# Shaping a minibinder for a DUF4625 protein

The target is a DUF4625 domain-containing protein from Bacteroidota.

Target sequence: MKKLLLFIFVLGAVNMACTDRDDDPTAVNIRIKNSSTIQFDEVVVGDEEHLYEDLAQDSFSEYKEYEMAYRYAYIRITSGEESFVLQPIDFVGEEELPFGLYTYDLNLTEEGEVTLEFVID

Starting minibinder: SPVFTDEELEDMLEEILDANRNKIYNRVKRVVRRLKKEATREDLIRFVEFVREYLEEFEERAAREGVSDEEYLIYMIMRRMYERFMEIIEEMQ

In silico complex, binder last:
Amino acid sequence: MKKLLLFIFVLGAVNMACTDRDDDPTAVNIRIKNSSTIQFDEVVVGDEEHLYEDLAQDSFSEYKEYEMAYRYAYIRITSGEESFVLQPIDFVGEEELPFGLYTYDLNLTEEGEVTLEFVID
Amino acid sequence: SPVFTDEELEDMLEEILDANRNKIYNRVKRVVRRLKKEATREDLIRFVEFVREYLEEFEERAAREGVSDEEYLIYMIMRRMYERFMEIIEEMQ
Repeated sequence: MKKLLLFIFVLGAVNMACTDRDDDPTAVNIRIKNSSTIQFDEVVVGDEEHLYEDLAQDSFSEYKEYEMAYRYAYIRITSGEESFVLQPIDFVGEEELPFGLYTYDLNLTEEGEVTLEFVID
Repeated sequence: SPVFTDEELEDMLEEILDANRNKIYNRVKRVVRRLKKEATREDLIRFVEFVREYLEEFEERAAREGVSDEEYLIYMIMRRMYERFMEIIEEMQ
């Protein structure tokens, strides 16, 4: 019974995706979620061209378009006078994201390390 | 047969090395993207030889004089890129 309901749900989702494909994204779109306990005044992704501002705890930013992006990125978060960084060093093994909608879900450890959970929307 | 001249490969390396910490991520990604898409195995071998020369020269200078945190960041990225491209070269036989 549960397996049949799962198959029906999956088939329904596929039908909806097929009928909505005329509006498919034409770029890589990435938004930020602030899953930490603090305000993010600024979030820089990659370089200064991708700047997100005023991101309250537990909120999402708007999407921004990227020419190319990956599951990881350089991230710099500013909150008041504090700054926190995620700096990846391994670039060759990463695959470019296809066109779509994505979330970088950001958090902070107690030691001040940035964590990134990559979410396909 | 090779797609890139030695000069073109050296220019890609110089583009990365001319970066600061805020720009190095995008420069490395663009160079890596181009090489993964367009380079033959022979091109990659020649590119990693240029990278290895940089790594050796850096290590000698670092032992003699020390290096800044930013210079060390660039070195770590270049070393990792070298290692990954060597793995790819091995797989392309």

All structures and binding outcomes here are computed, not measured.

## Helix 2 and its surroundings

What happens if we change the binder's tyrosine 25 to methionine? This helix 2 residue rests against target Gly46, Ala73, Tyr74, Pro88 and Phe91, and hydrogen-bonds to the target's backbone at Tyr72. Predicted binding is far weaker, so the starting design remains the template, the best design so far on which each step builds. The variant finds no reliable placement, suggesting that in this setting the ring helps seat the binder.

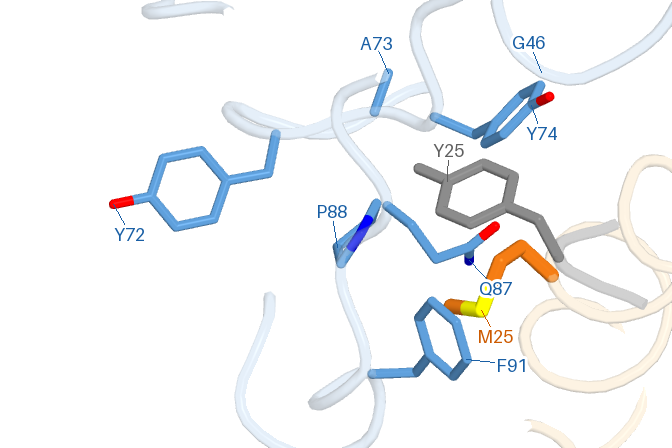
Tyrosine 25 (gray) to methionine (orange), with target residues including Gly46, Tyr74 and Phe91 in blue. Dashes in these pictures mark polar contacts in a single prediction; the text counts only contacts that most of the models share.

How about asparagine 26 to histidine, valine 28 to methionine and isoleucine 77 to leucine? On helix 2, Asn26 hydrogen-bonds to target Asp47 and Val28 touches target Phe91, while Ile77 on helix 4 meets target Ile89 and Phe91. The trio comes out behind in the prediction, with no dependable bound structure. Reshaping the fit around target Phe91 may be costly, but no single substitution can be blamed.

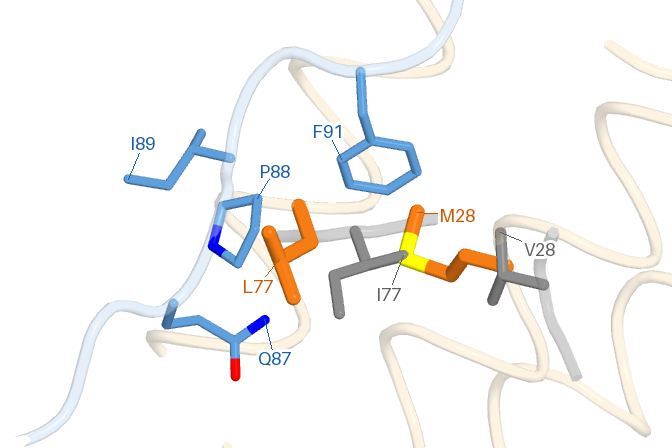
Isoleucine 77 to leucine and valine 28 to methionine, near target Ile89 and Phe91.

Does valine 48 to alanine matter, at a helix 3 position with no lasting target contact? By the model, the variant is much less likely to bind, and its position on the target is uncertain. Interface contacts don't explain this, though a smaller side chain might loosen the binder's own fold.

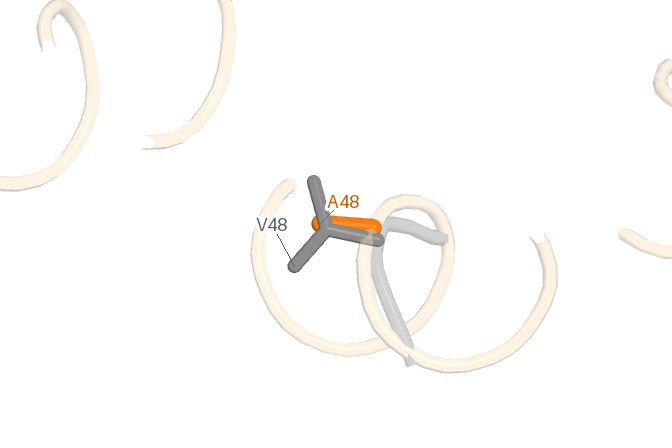
Valine 48 to alanine, with no target residue close enough to draw.

What comes of changing lysine 23 to glutamine? Lys23 sits in the loop before helix 2 and has no regular partner on the target. The modelled interface improves, and this becomes the template. Gln23 only grazes target Asp47, but binder Val32 now meets target Phe91, and binder Lys36 and Lys37 form salt bridges to target Glu95 and Glu96, respectively. Binder Tyr25 loses its hydrogen bond. The benefit may come from a small shift in how helix 2 sits.

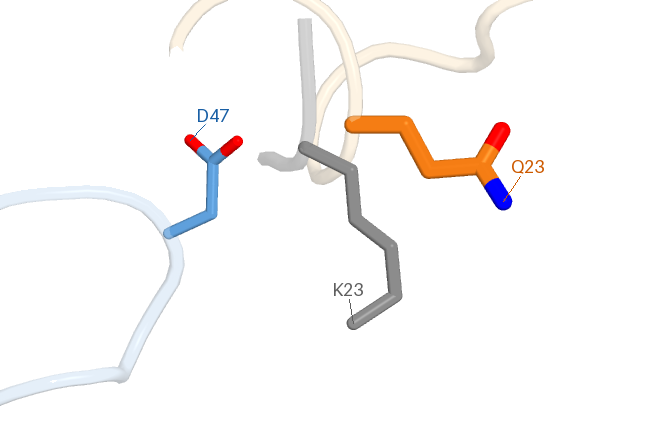
Lysine 23 to glutamine, beside target Asp47.

## Helix 4 and the target's Gln87 to Val92 stretch

And arginine 80 to glycine, where helix 4 leans on target Asp90? Predicted binding weakens. Gly80 keeps no consistent contact, and the salt bridge from binder Lys36 to target Glu95 disappears. Glycine leaves nothing to cover the target here and probably makes the helix less stable.

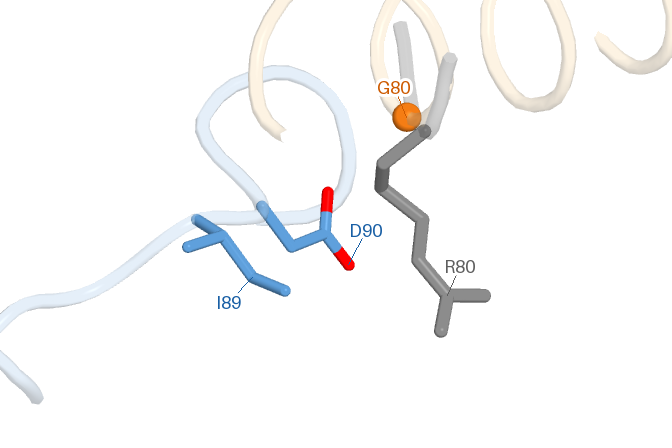
Arginine 80 to glycine, with target Ile89 and Asp90.

What if one step changes lysine 37 to arginine, leucine 73 to tyrosine and isoleucine 77 to valine? Lys37 pairs with target Glu96, Leu73 touches target Gln87, and Ile77 lies against target Ile89 and Phe91. This design falls far behind in the prediction and cannot be placed with confidence. Added bulk at 73 and reduced bulk at 77 may spoil the fit of helix 4, though the effects cannot be separated.

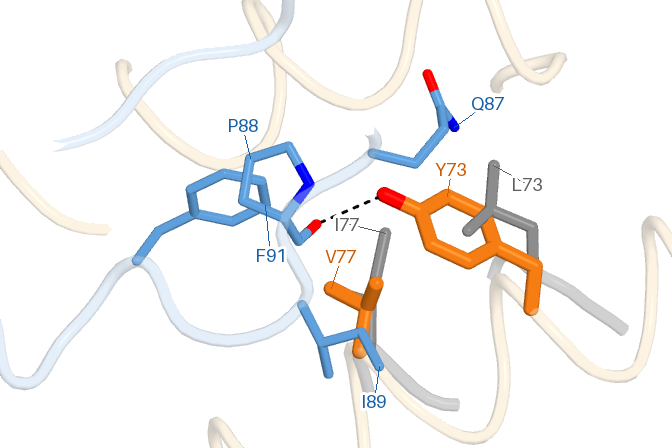
Leucine 73 to tyrosine and isoleucine 77 to valine, near target Gln87, Ile89 and Phe91.

How does the binder take aspartate 6 to glutamate, glutamine 23 to proline and valine 32 to isoleucine? Asp6 on helix 1 has no stable target contact, Gln23 brushes target Asp47, and Val32 sits against target Phe91 and Val92. The modelled interface deteriorates sharply, leaving no trustworthy arrangement to inspect. Proline could constrain the loop, or isoleucine could crowd a snug contact.

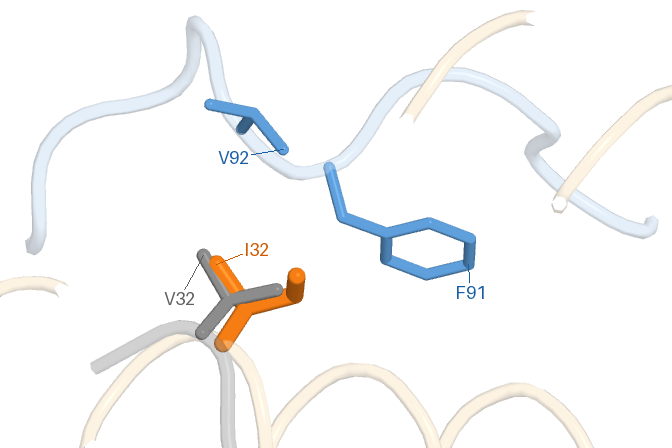
Valine 32 to isoleucine, with target Phe91 and Val92.

Back beside target Asp90, what does arginine 80 to glutamine do? Predicted binding is about the same, and the template stays. Gln80 still rests on that aspartate. Taken with the glycine result, this suggests that a side chain reaching the target matters more here than a positive charge.

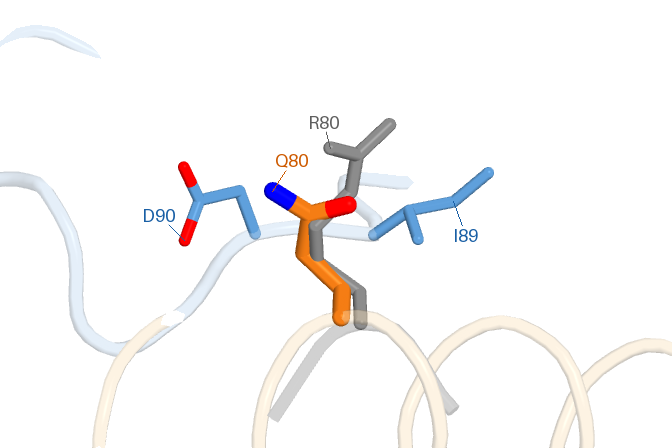
Arginine 80 to glutamine, next to target Ile89 and Asp90.

What about arginine 21 to glutamine, where helix 1 skims target Tyr74, Val85 and Gln87? The variant comes out roughly level in the prediction and is not kept. Gln21 retains only a light touch on target Gln87, and binder Lys36 and Lys37 lose their salt bridges, so those pairings seem to contribute little here.

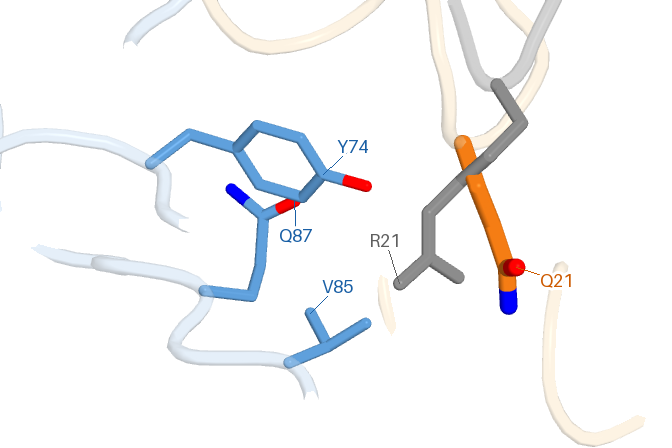
Arginine 21 to glutamine, with target Tyr74, Val85 and Gln87.

What follows from combining asparagine 20 to leucine, arginine 80 to glutamine and phenylalanine 85 to tyrosine? Asn20 on helix 1 makes no sustained target contact, while on helix 4, Arg80 meets target Asp90 and Phe85 meets target Val92. The result is more likely to bind, by the model, and all three substitutions enter the template.

Leu20 still lacks a partner, Gln80 covers target Ile89 as well as Asp90, and Tyr85 stays on target Val92. Binder Tyr25 trades contact with target Gly46 and Ala73 for a hydrogen bond to target Gln87. Target Phe91 gains binder Lys29 and loses binder Val32, while binder Arg30 reaches target Met68. Since Gln80 alone was neutral, the gain probably involves one or both of its companions.

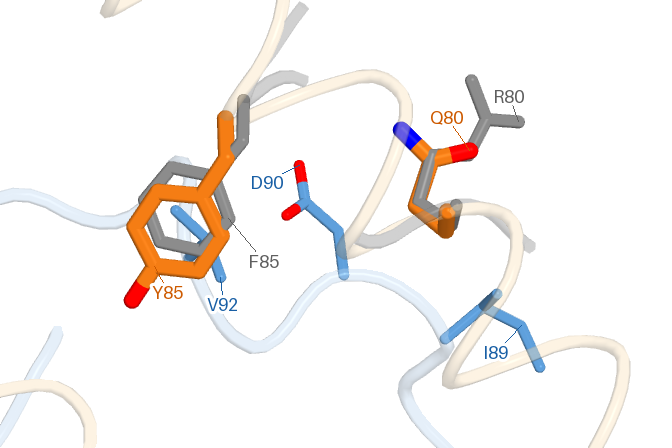
Arginine 80 to glutamine and phenylalanine 85 to tyrosine, near target Ile89, Asp90 and Val92.

## The acidic loops and the Phe91 patch

How do isoleucine 24 to arginine, tyrosine 25 to methionine and methionine 81 to glutamine fare together? Loop residue Ile24 scarcely reaches target Asp47. Tyr25 contacts target Tyr74 and Phe91 and bonds to target Gln87, while Met81 on helix 4 touches target Val92. Predicted binding is stronger, making this the new template.

Arg24 forms a salt bridge with target Asp47. Met25 nestles against target Gly46, Tyr74 and Phe91, and its backbone hydrogen-bonds to that glycine's backbone. Gln81 touches target Phe91 and Val92. Binder Lys29 and Lys36 bond to the target's backbone at Tyr72 and Val92, respectively, although Lys36 gives up its salt bridge. Met25 did badly in the starting design, so its value appears to depend on its neighbours, perhaps including the new anchor at Arg24.

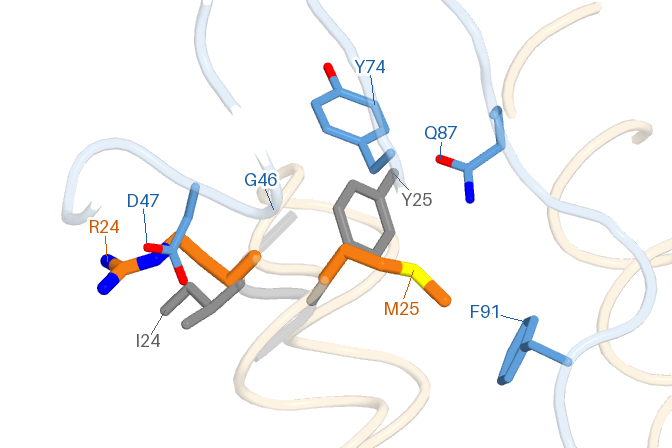
Tyrosine 25 to methionine and isoleucine 24 to arginine, with target Gly46, Asp47, Tyr74 and Phe91.

What is the effect of arginine 33 to serine? From helix 2, Arg33 forms salt bridges with target Glu67 and Glu96 and lies along target Met68. The modelled interface deteriorates greatly. Ser33 manages only a hydrogen bond to target Glu96, most likely lacking the reach and charge to tie these acidic loops to the binder.

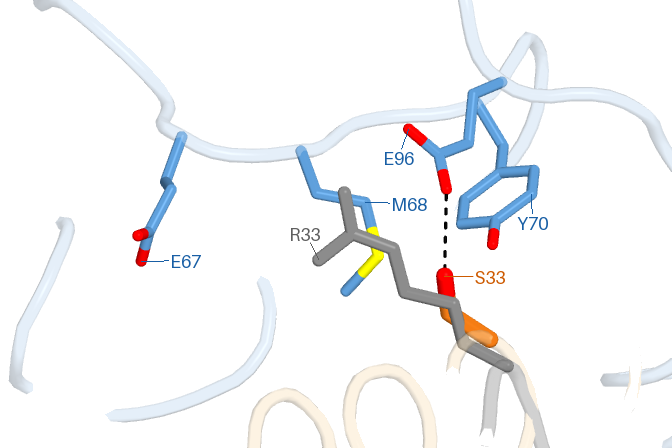
Arginine 33 to serine, among target Glu67, Met68 and Glu96.

Where do asparagine 26 to phenylalanine, valine 32 to alanine and glutamine 80 to leucine lead? Asn26 touches target Gly46 and hydrogen-bonds to target Asp47, Val32 meets target Val92, and Gln80 covers target Ile89 and Asp90. Predicted binding is much weaker.

Phe26 spreads onto target His50 and Tyr66 but loses the hydrogen bond, Ala32 switches to target Phe91, and Leu80 keeps the same partners. Binder Gln81 gains bonds to the target's backbone, yet binder Met25 leaves target Phe91 and binder Lys36 leaves target Val92. The new contacts apparently fail to repay the losses, perhaps partly because greasy side chains now cover aspartates.

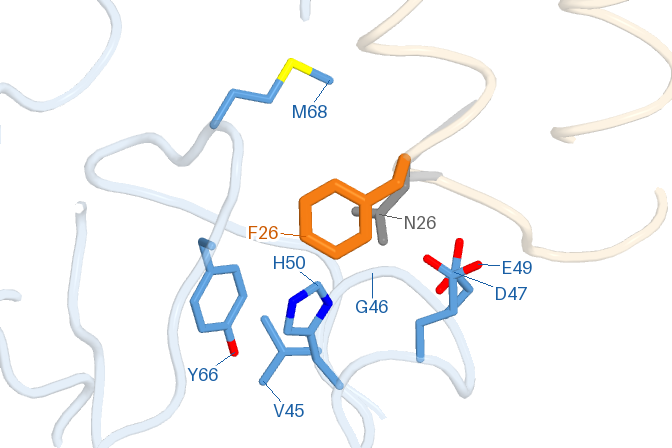
Asparagine 26 to phenylalanine, near target Gly46, Asp47, His50 and Tyr66.

What if we return glutamine 81 to methionine, against target Phe91 and Val92? This step comes out ahead in the prediction and is carried forward. Met81 touches the same residues, while binder Lys36 exchanges its hold on target Val92 and Glu94 for a salt bridge to target Glu95. A nonpolar side chain probably suits this hydrophobic patch better than an amide, implying that Gln81 earlier rode along with more useful substitutions.

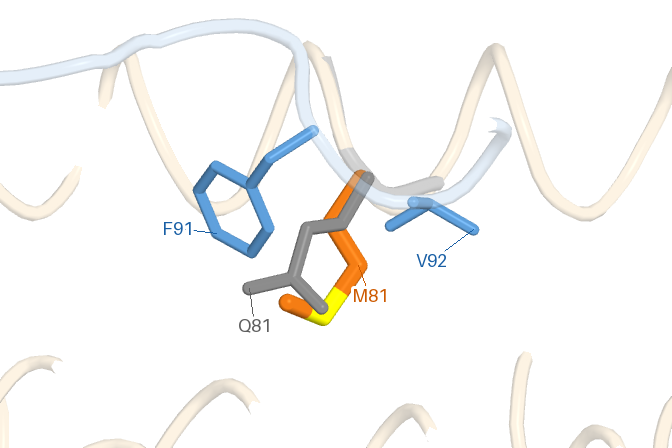
Glutamine 81 to methionine, with target Phe91 and Val92.

How does the template respond to arginine 27 to histidine, glutamine 80 to leucine and tyrosine 85 to tryptophan? Arg27 on helix 2 grazes target Asp47, Gln80 rests on target Ile89 and Asp90, and Tyr85 meets target Val92. By the model, binding becomes far less likely. His27 and Trp85 keep those contacts, but Leu80 loses target Asp90. Binder Arg24 also loses its salt bridge, and binder Met25 its backbone bond, hinting that the combination unsettles the binder's seating.

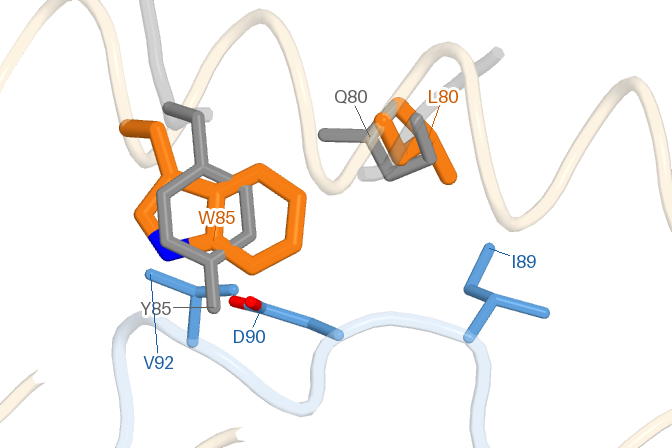
Glutamine 80 to leucine and tyrosine 85 to tryptophan, near target Ile89, Asp90 and Val92.

What of lysine 29 to tyrosine, arginine 33 to histidine and glutamine 80 to arginine? Lys29 lies across target Met68, Tyr70 and Phe91, bonds to the backbone of target Tyr72 and pairs with target Glu94. Arg33 bridges target Glu67 and Glu96, and Gln80 covers target Ile89 and Asp90. The variant trails the template in the prediction. Tyr29 keeps only the packing against target Tyr70 and Phe91, while His33 touches target Met68 and hydrogen-bonds to target Glu96. Arg80 adds a salt bridge to target Asp90, but the charges lost from helix 2 likely outweigh it.

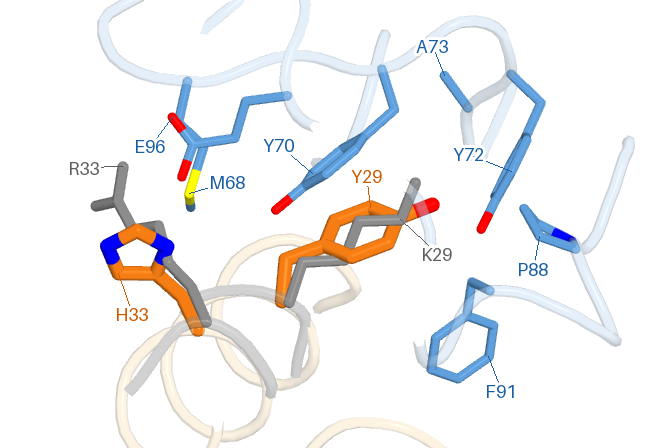
Lysine 29 to tyrosine and arginine 33 to histidine, with target Met68, Tyr70, Phe91 and Glu96.

And how does arginine 24 to lysine fare, where the binder's loop pairs with target Asp47? Predicted binding is essentially unchanged, so the template keeps arginine. Lys24 pairs with target Glu48 instead, and binder Met25 loses its backbone bond to target Gly46. This acidic loop seems to accept either positive side chain.

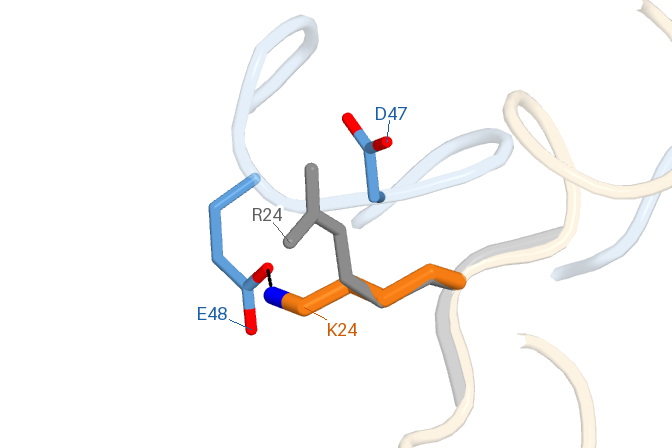
Arginine 24 to lysine, beside target Asp47 and Glu48.

## The whole interface

The best design overall is the template made by restoring Met81, with far stronger predicted binding than the start. Its new residues are Leu20, Gln23, Arg24, Met25, Gln80 and Tyr85.

Final sequence: SPVFTDEELEDMLEEILDALRNQRMNRVKRVVRRLKKEATREDLIRFVEFVREYLEEFEERAAREGVSDEEYLIYMIMRQMYERYMEIIEEMQ

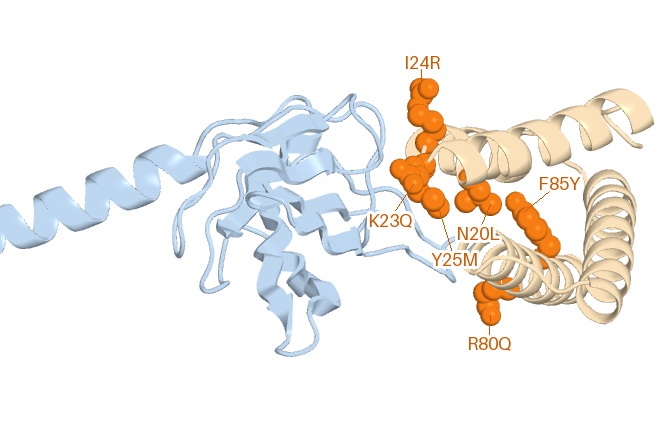
The final complex, with the target pale blue, the binder pale orange and side chains that differ from the start as orange spheres.

The predictions favor a hydrophobic centre surrounded by positive charge. Binder Met25, Val28 and Val32 on helix 2, with Ile77, Met81 and Tyr85 on helix 4, cover target Ile89, Phe91 and Val92. Methionine is preferred to glutamine at 81, whereas methionine at 25 appears in a favored design only alongside other substitutions.

Around that centre, the model favors long, basic side chains: binder Arg24 for target Asp47, Lys29 for target Glu94, and most clearly Arg33 for target Glu67 and Glu96. Lysine also serves at 24, and binder Arg30, Lys36 and Arg84 add further salt bridges. Polar residues seem to suit the binder positions facing aspartates, with asparagine at 26 and glutamine or arginine at 80.

The predictions argue against serine at binder position 33, glycine at 80 and alanine at 48, even though that last position has no lasting target contact. Proline at 23, aromatic rings at 26 or 29, replacements for Ile77 and leucine at 80 also deserve caution, although each was tried only in combination.